# A nanobody against a staphylococcal bacteriocin transporter

The target, a Staphylococcus bacteriocin transporter or possibly one domain of it: MKKYVARTIIIATLLLGMGTTTIANAYEWAEGGKWSHGIGSTYVWSYYTHNSYGHDSTAIGKYRSDSGYTTAGKQARASAKKAWWGNQAYYRVY

The starting nanobody: QVQLQESGGGLVQPGGSLRLSCAASGTDFDIPEMGWYRQAPGKERELVASINFGGDADYAESVEGRFTISRDNVKNTLYLQMNSLKPEDTAMYYCRDEPNDSWGQGTQVTVSS

The site centers on target strands bearing the aromatic residues Y43, W45 and Y47 and the basic residues R77 and K81, beside a polar loop containing S41 and T42. All three of the nanobody's binding loops, CDR1 to CDR3, reach this surface. Numbering is sequential along each chain and follows no antibody scheme.

All structures and binding effects here are computed predictions, not measurements. Each variant is made from, and compared with, the working design, meaning the best so far. Substitutions are always in the binder, and target residues are labeled as such.

## CDR2 and the surface around target Y43

When I51→V/D58→Q/P99→D is applied, binding is expected to weaken. In the starting design, D58 forms a salt bridge with target K81, P99 rests on target W45, and I51 only grazes target Y43. The variant cannot be placed reliably, so its contacts are unknown. A carboxylate may be a poor replacement for proline against an aromatic ring, but the three effects cannot be separated.

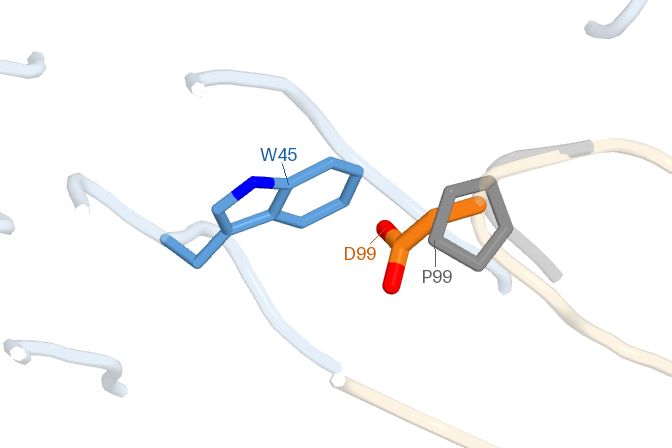
P99→D near target W45, overlaid on the earlier pose, with the old side chain gray, the new one orange and the target blue. In every panel, a dashed line is a polar contact in that particular model; the text counts only contacts that most of the models share.

The N52→R/D56→S variant is predicted to bind worse. Both original residues lie against target Y43, and N52 also hydrogen-bonds to target S79. No dependable pose emerges. Arginine may be too long for asparagine's place, while serine offers the tyrosine less surface.

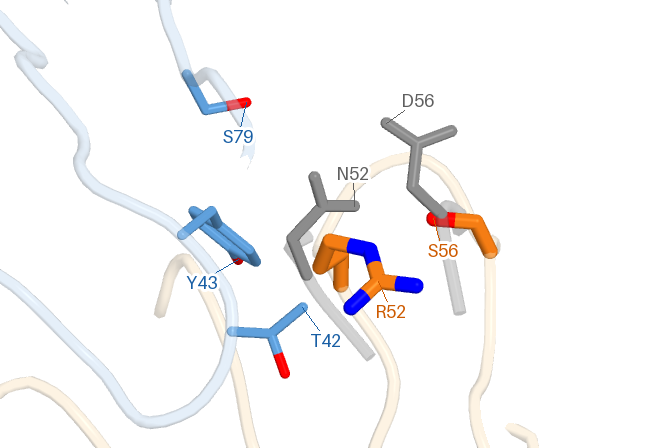
N52→R/D56→S with target T42, Y43 and S79.

The computed effect of F29→H/S50→L/F53→Y is weaker binding. F29 has no steady partner here, S50 hydrogen-bonds to target T42, and F53 leans on target R77. Leucine cannot make serine's side-chain bond, which is one possible cost, although the variant's placement is too uncertain to tell.

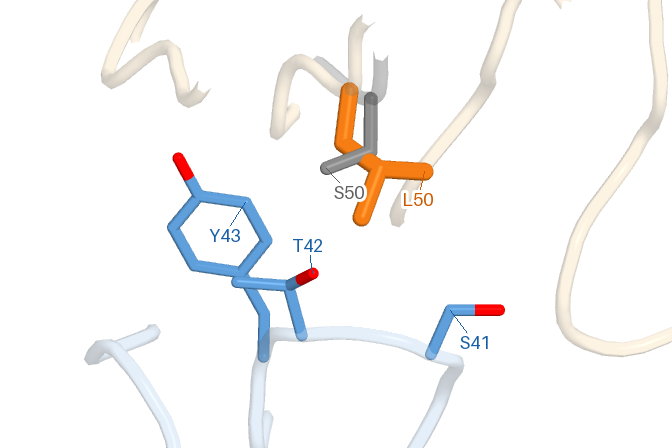
S50→L beside target S41, T42 and Y43.

A57→V is predicted to strengthen binding and enters the working design. Alanine only brushes target Y43 and K81, whereas V57 makes a backbone hydrogen bond to that lysine. The pose shifts: E33 gains hydrogen bonds to target Y47 and S79 while leaving target G40 and S41, the S50 backbone bonds to target Y43, and P32 leaves target W45. Alanine has the same backbone atoms, so valine presumably acts indirectly, perhaps because its branched side chain favors an extended conformation.

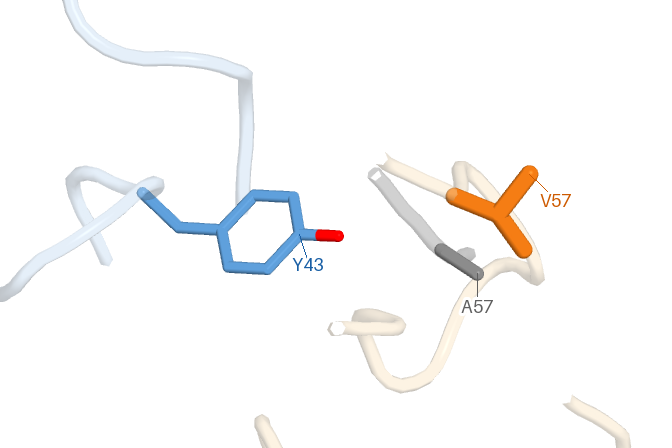
A57→V beside target Y43.

For N52→F/V57→K, the predicted effect on binding is strongly unfavorable. N52 now sits against target Y43 and S79 and hydrogen-bonds to both. Phenylalanine adds bulk and removes the polar amide, while lysine at 57 brings positive charge toward target K81. Either could hurt, but there is no trustworthy pose to check.

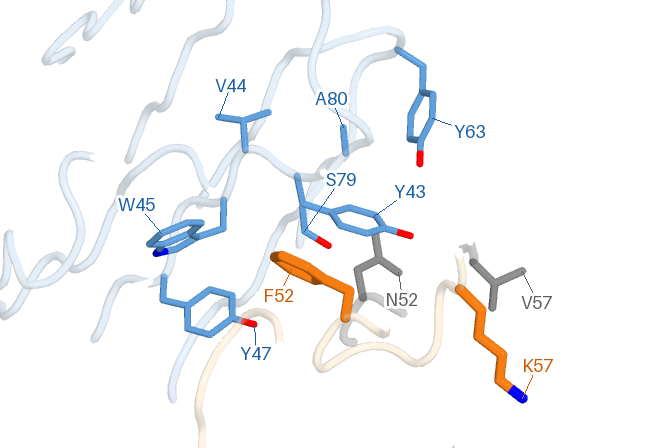
N52→F/V57→K with target residues including Y43, Y63 and S79.

## The loops along the target's aromatic strands

When D58→N/E98→M is applied, binding is expected to weaken sharply, and no clear pose remains. Asparagine removes the charge that pairs with target K81. Methionine removes the carboxylate with which E98, lying against target G40 and W45, bonds to the backbone of target S41. Neither loss can be blamed alone.

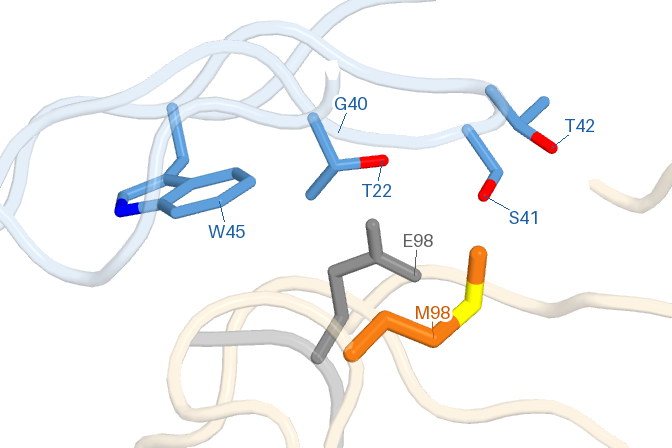
E98→M overlaid on the earlier pose, near target G40, S41 and W45.

The F53→Y/E98→D/P99→F variant binds far worse in the prediction. In the working design, F53 spans target R77, A78 and S79, and P99 lies on target W45 and Y47. The new arrangement is unresolved. A shorter acid at 98 may fall short of target S41, and phenylalanine at 99 gives up proline's compact shape and backbone restraint.

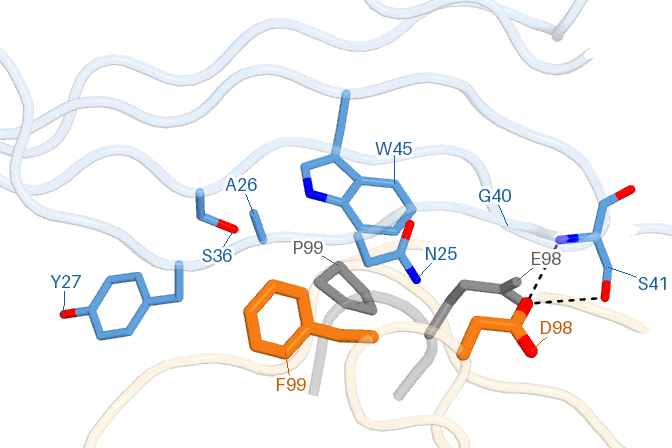
E98→D/P99→F with target residues including Y27, S41 and W45.

The expected effect of I31→L/N52→K/F53→L is much weaker binding. I31 hardly reaches target R77, so the better-connected positions are the more obvious suspects. Lysine replaces the amide that bonds to target S79, and leucine replaces the ring covering target R77 to S79. Without a credible pose, this remains an inference.

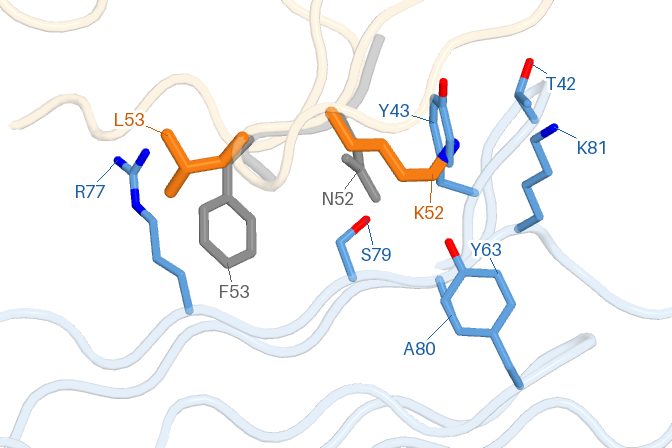
N52→K/F53→L overlaid on the earlier pose, near target Y43, R77 and S79.

I51→D is predicted to weaken binding greatly, leaving no settled pose. I51 bonds to target Y43 through its backbone, which aspartate also has, so that contact does not explain the result. This side chain usually points into a nanobody's core, where a charge could disturb the support for CDR2.

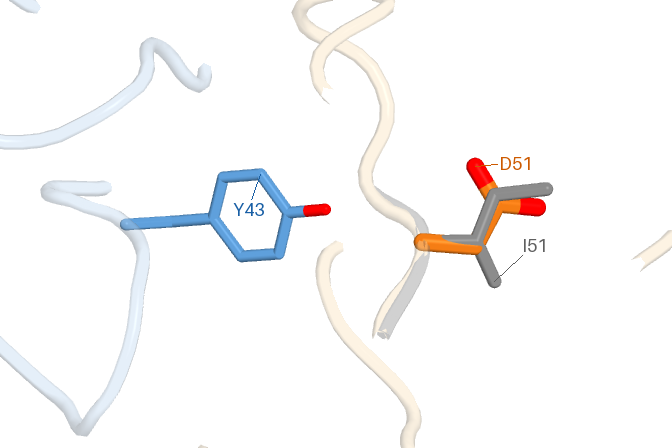
I51→D overlaid on the earlier pose beside target Y43.

## Between target R77 and K81

For D28→E/E33→D/F53→V/D58→N, the predicted effect is strongly favorable, and all four substitutions are carried forward. E28 forms a salt bridge with target R77, where the shorter D28 had no steady contact. D33 keeps the hydrogen bonds to target Y47 and S79 and adds one from its backbone to that tyrosine.

These gains plausibly outweigh several losses: V53 touches only target R77, N58 lacks the salt bridge to target K81, and E98 leaves target G40, S41 and W45. Asparagine at 58 is evidently tolerable in this setting, but a better combination does not show that every member helps.

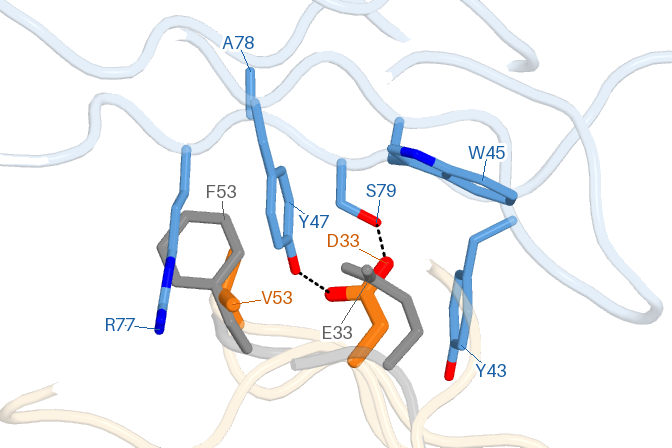
E33→D/F53→V with target residues including Y47, R77 and S79.

When S50→Y/V53→Q/D56→A/V57→A is applied, binding is expected to fall steeply, with no reliable placement. Alanine at 56 cannot keep aspartate's salt bridge to target K81 or its hydrogen bond to target Y63. Tyrosine at 50 may crowd target T42 and Y43, glutamine changes the contact with target R77, and the helpful valine at 57 is gone.

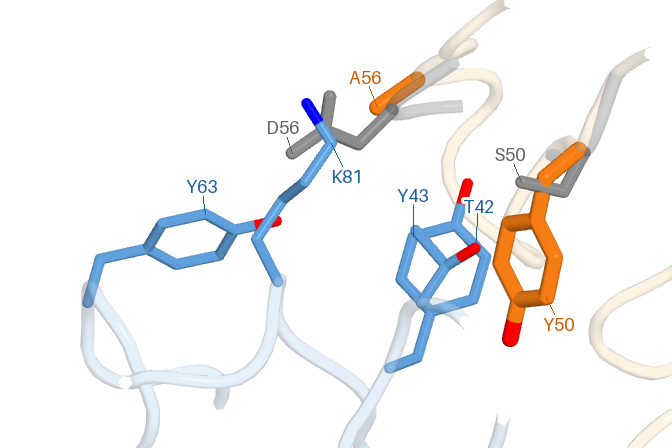
S50→Y/D56→A overlaid on the earlier pose, with target T42, Y43, Y63 and K81.

The V53→F/D101→L variant is predicted to bind better and becomes the working design. The restored ring again covers target R77, A78 and S79, while position 101 trades target I23 for target A26. Packing also appears between D33 and target Y47, framework L47 and target S41, and E98 and target W45. Broader packing is a reasonable explanation, though either substitution could be responsible.

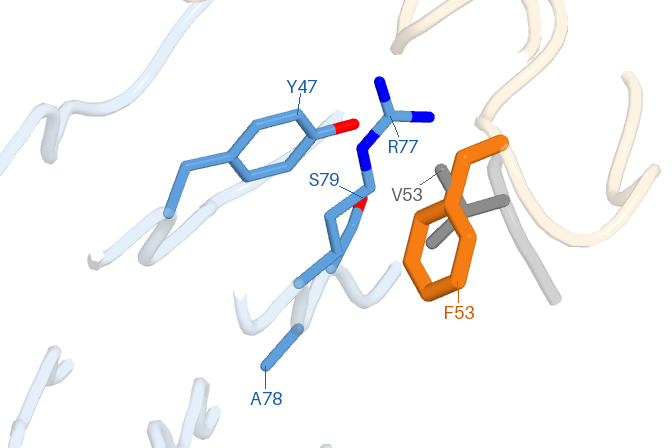
V53→F with target Y47, R77, A78 and S79.

The modelled effect of S50→A/P99→S is much weaker binding. Both new residues still touch their main partners, but A50 loses the hydrogen bond to target T42, and S99 loses the backbone bond to target S36. The packing just gained by D33, L47 and E98 disappears too. The hydroxyl at 50, the rigidity at 99, or both may help seat the wider interface.

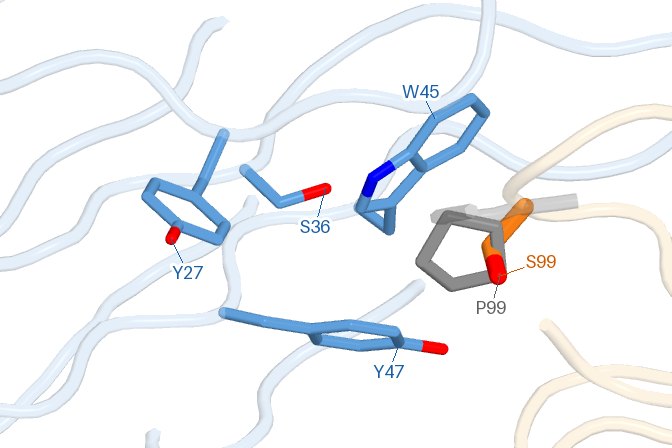
P99→S with target Y27, S36, W45 and Y47.

F53→W is predicted to weaken binding greatly. Despite its size, tryptophan contacts only target R77, giving up target A78 and S79, and again D33, L47 and E98 lose packing. As the only substitution, it accounts for the result: the double ring probably fits this patch poorly and unsettles contacts elsewhere.

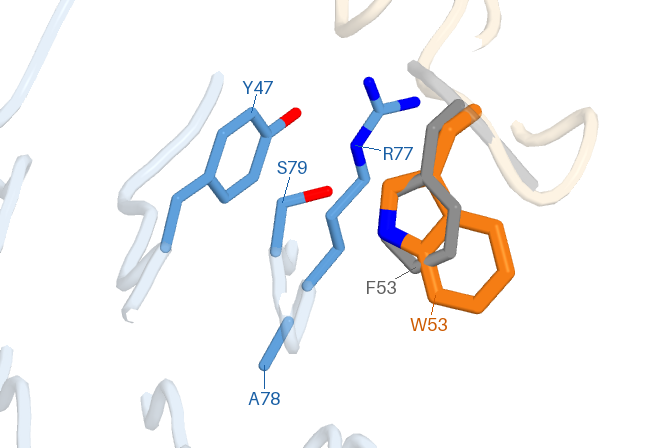
F53→W with target Y47, R77, A78 and S79.

## The CDR1 backbone and the neighboring loops

For I31→L/G54→D/N58→D, the computed effect is favorable, and the working design takes all three. L31 makes a backbone hydrogen bond to target R77, which isoleucine only skimmed. D54 finds no steady partner, and D58 adds packing against target K81 without recovering its salt bridge. Around target Y43, D56 gains contacts while D33, S50 and I51 lose some, so the benefit has no single clear source.

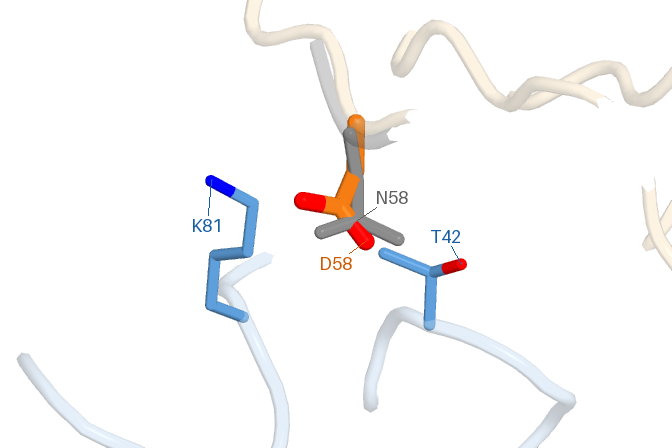
N58→D with target T42 and K81.

When P32→L is applied, binding is expected to weaken. Leucine keeps the contact with target Y47 and also reaches target R77. However, D30 and L31 lose their backbone bonds to that arginine, and D33 loses its backbone bond to the tyrosine. Proline probably holds CDR1 in a shape that presents these groups, which seems to matter more than extra packing.

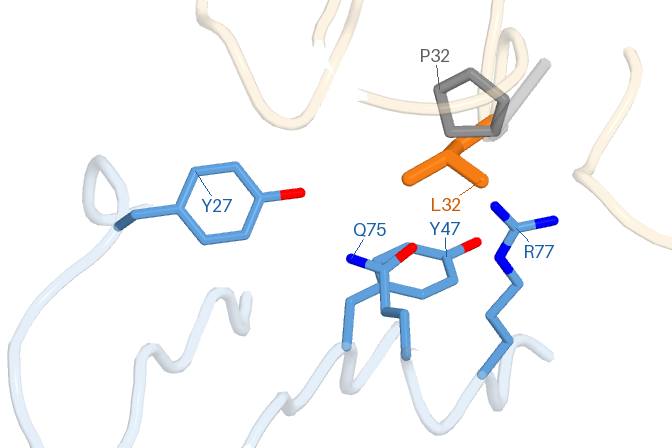
P32→L with target Y27, Y47, Q75 and R77.

The L31→K/F53→Y variant is predicted to bind far worse. K31 loses the backbone bond and puts a positive charge close to target R77. Y53 gains a hydrogen bond to target S65 but leaves target Y47, as does P32, and D56 loses packing on target Y43 and K81. New contacts from E28 and F29 do not compensate. Repulsion is a plausible cause, though the tyrosine may contribute.

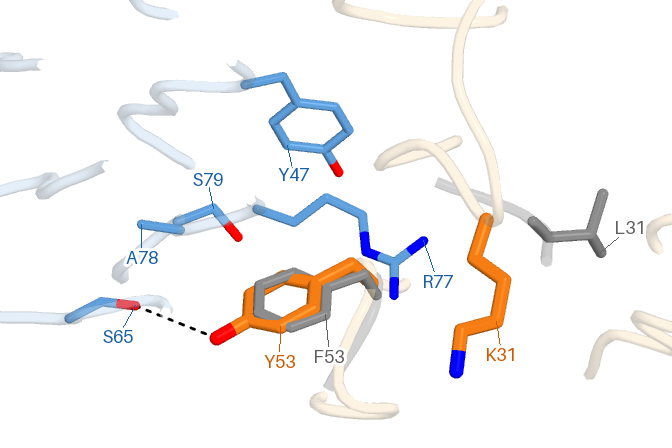
L31→K/F53→Y with target Y47, S65, R77, A78 and S79.

The expected effect of S50→I/F53→M/D56→Y/P99→M is much weaker binding. Together these remove the hydroxyl bonded to target T42, the ring over target R77 to S79, the charge paired with target K81, and the proline against target Y27, W45 and Y47. No convincing pose results, so the individual costs are unknown.

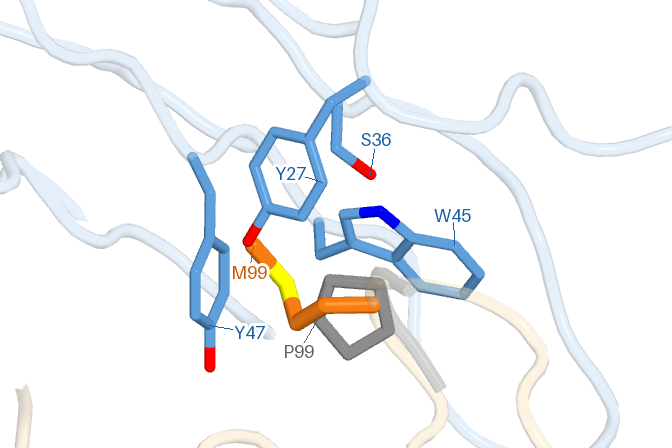
P99→M overlaid on the earlier pose, with target Y27, S36, W45 and Y47.

## The whole interface

The best design overall is the one produced by I31→L/G54→D/N58→D: QVQLQESGGGLVQPGGSLRLSCAASGTEFDLPDMGWYRQAPGKERELVASINFDGDVDYAESVEGRFTISRDNVKNTLYLQMNSLKPEDTAMYYCRDEPNLSWGQGTQVTVSS

It differs from the start by D28→E/I31→L/E33→D/G54→D/A57→V/D101→L, with positions 53 and 58 back at their original residues. It is predicted to bind far better than the starting design, and its interface is modelled with confidence.

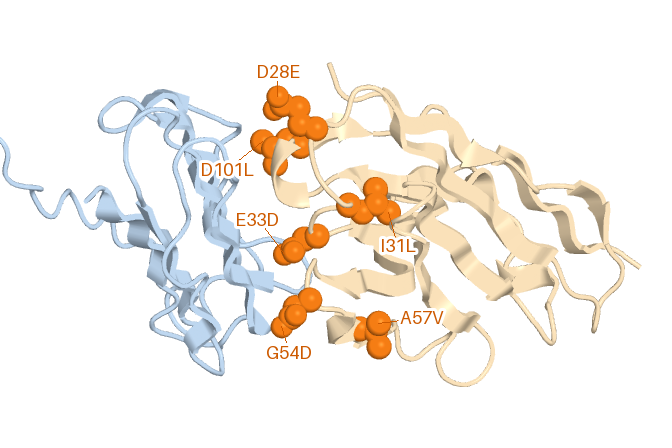
The final complex, with the target pale blue, the binder pale orange and side chains that differ from the start as orange spheres.

In CDR1, the predictions favor a backbone able to hydrogen-bond to target R77 and Y47. That goes with leucine at 31, proline at 32 and a short acid at 33 that bonds to target Y47 and S79.

In CDR2, they favor small polar residues at 50 and 52 against target T42, Y43 and S79, and phenylalanine at 53 across target Y47 and R77 to S79. Aspartate at 56 pairs with target K81, and valine at 57 bonds to it through the backbone. Position 58 can accommodate aspartate or asparagine, depending on its neighbors.

In CDR3, they favor proline at 99 against target Y27, W45 and Y47, with leucine at 101 resting on target A24 to A26.

The clearest things to avoid, each tested alone, are aspartate at 51, tryptophan at 53 and leucine in place of P32. With less certainty, because they come in combinations, the predictions also disfavor bulky residues at 50 and 52, replacement of D56 or P99, and positive charge near target R77 or K81.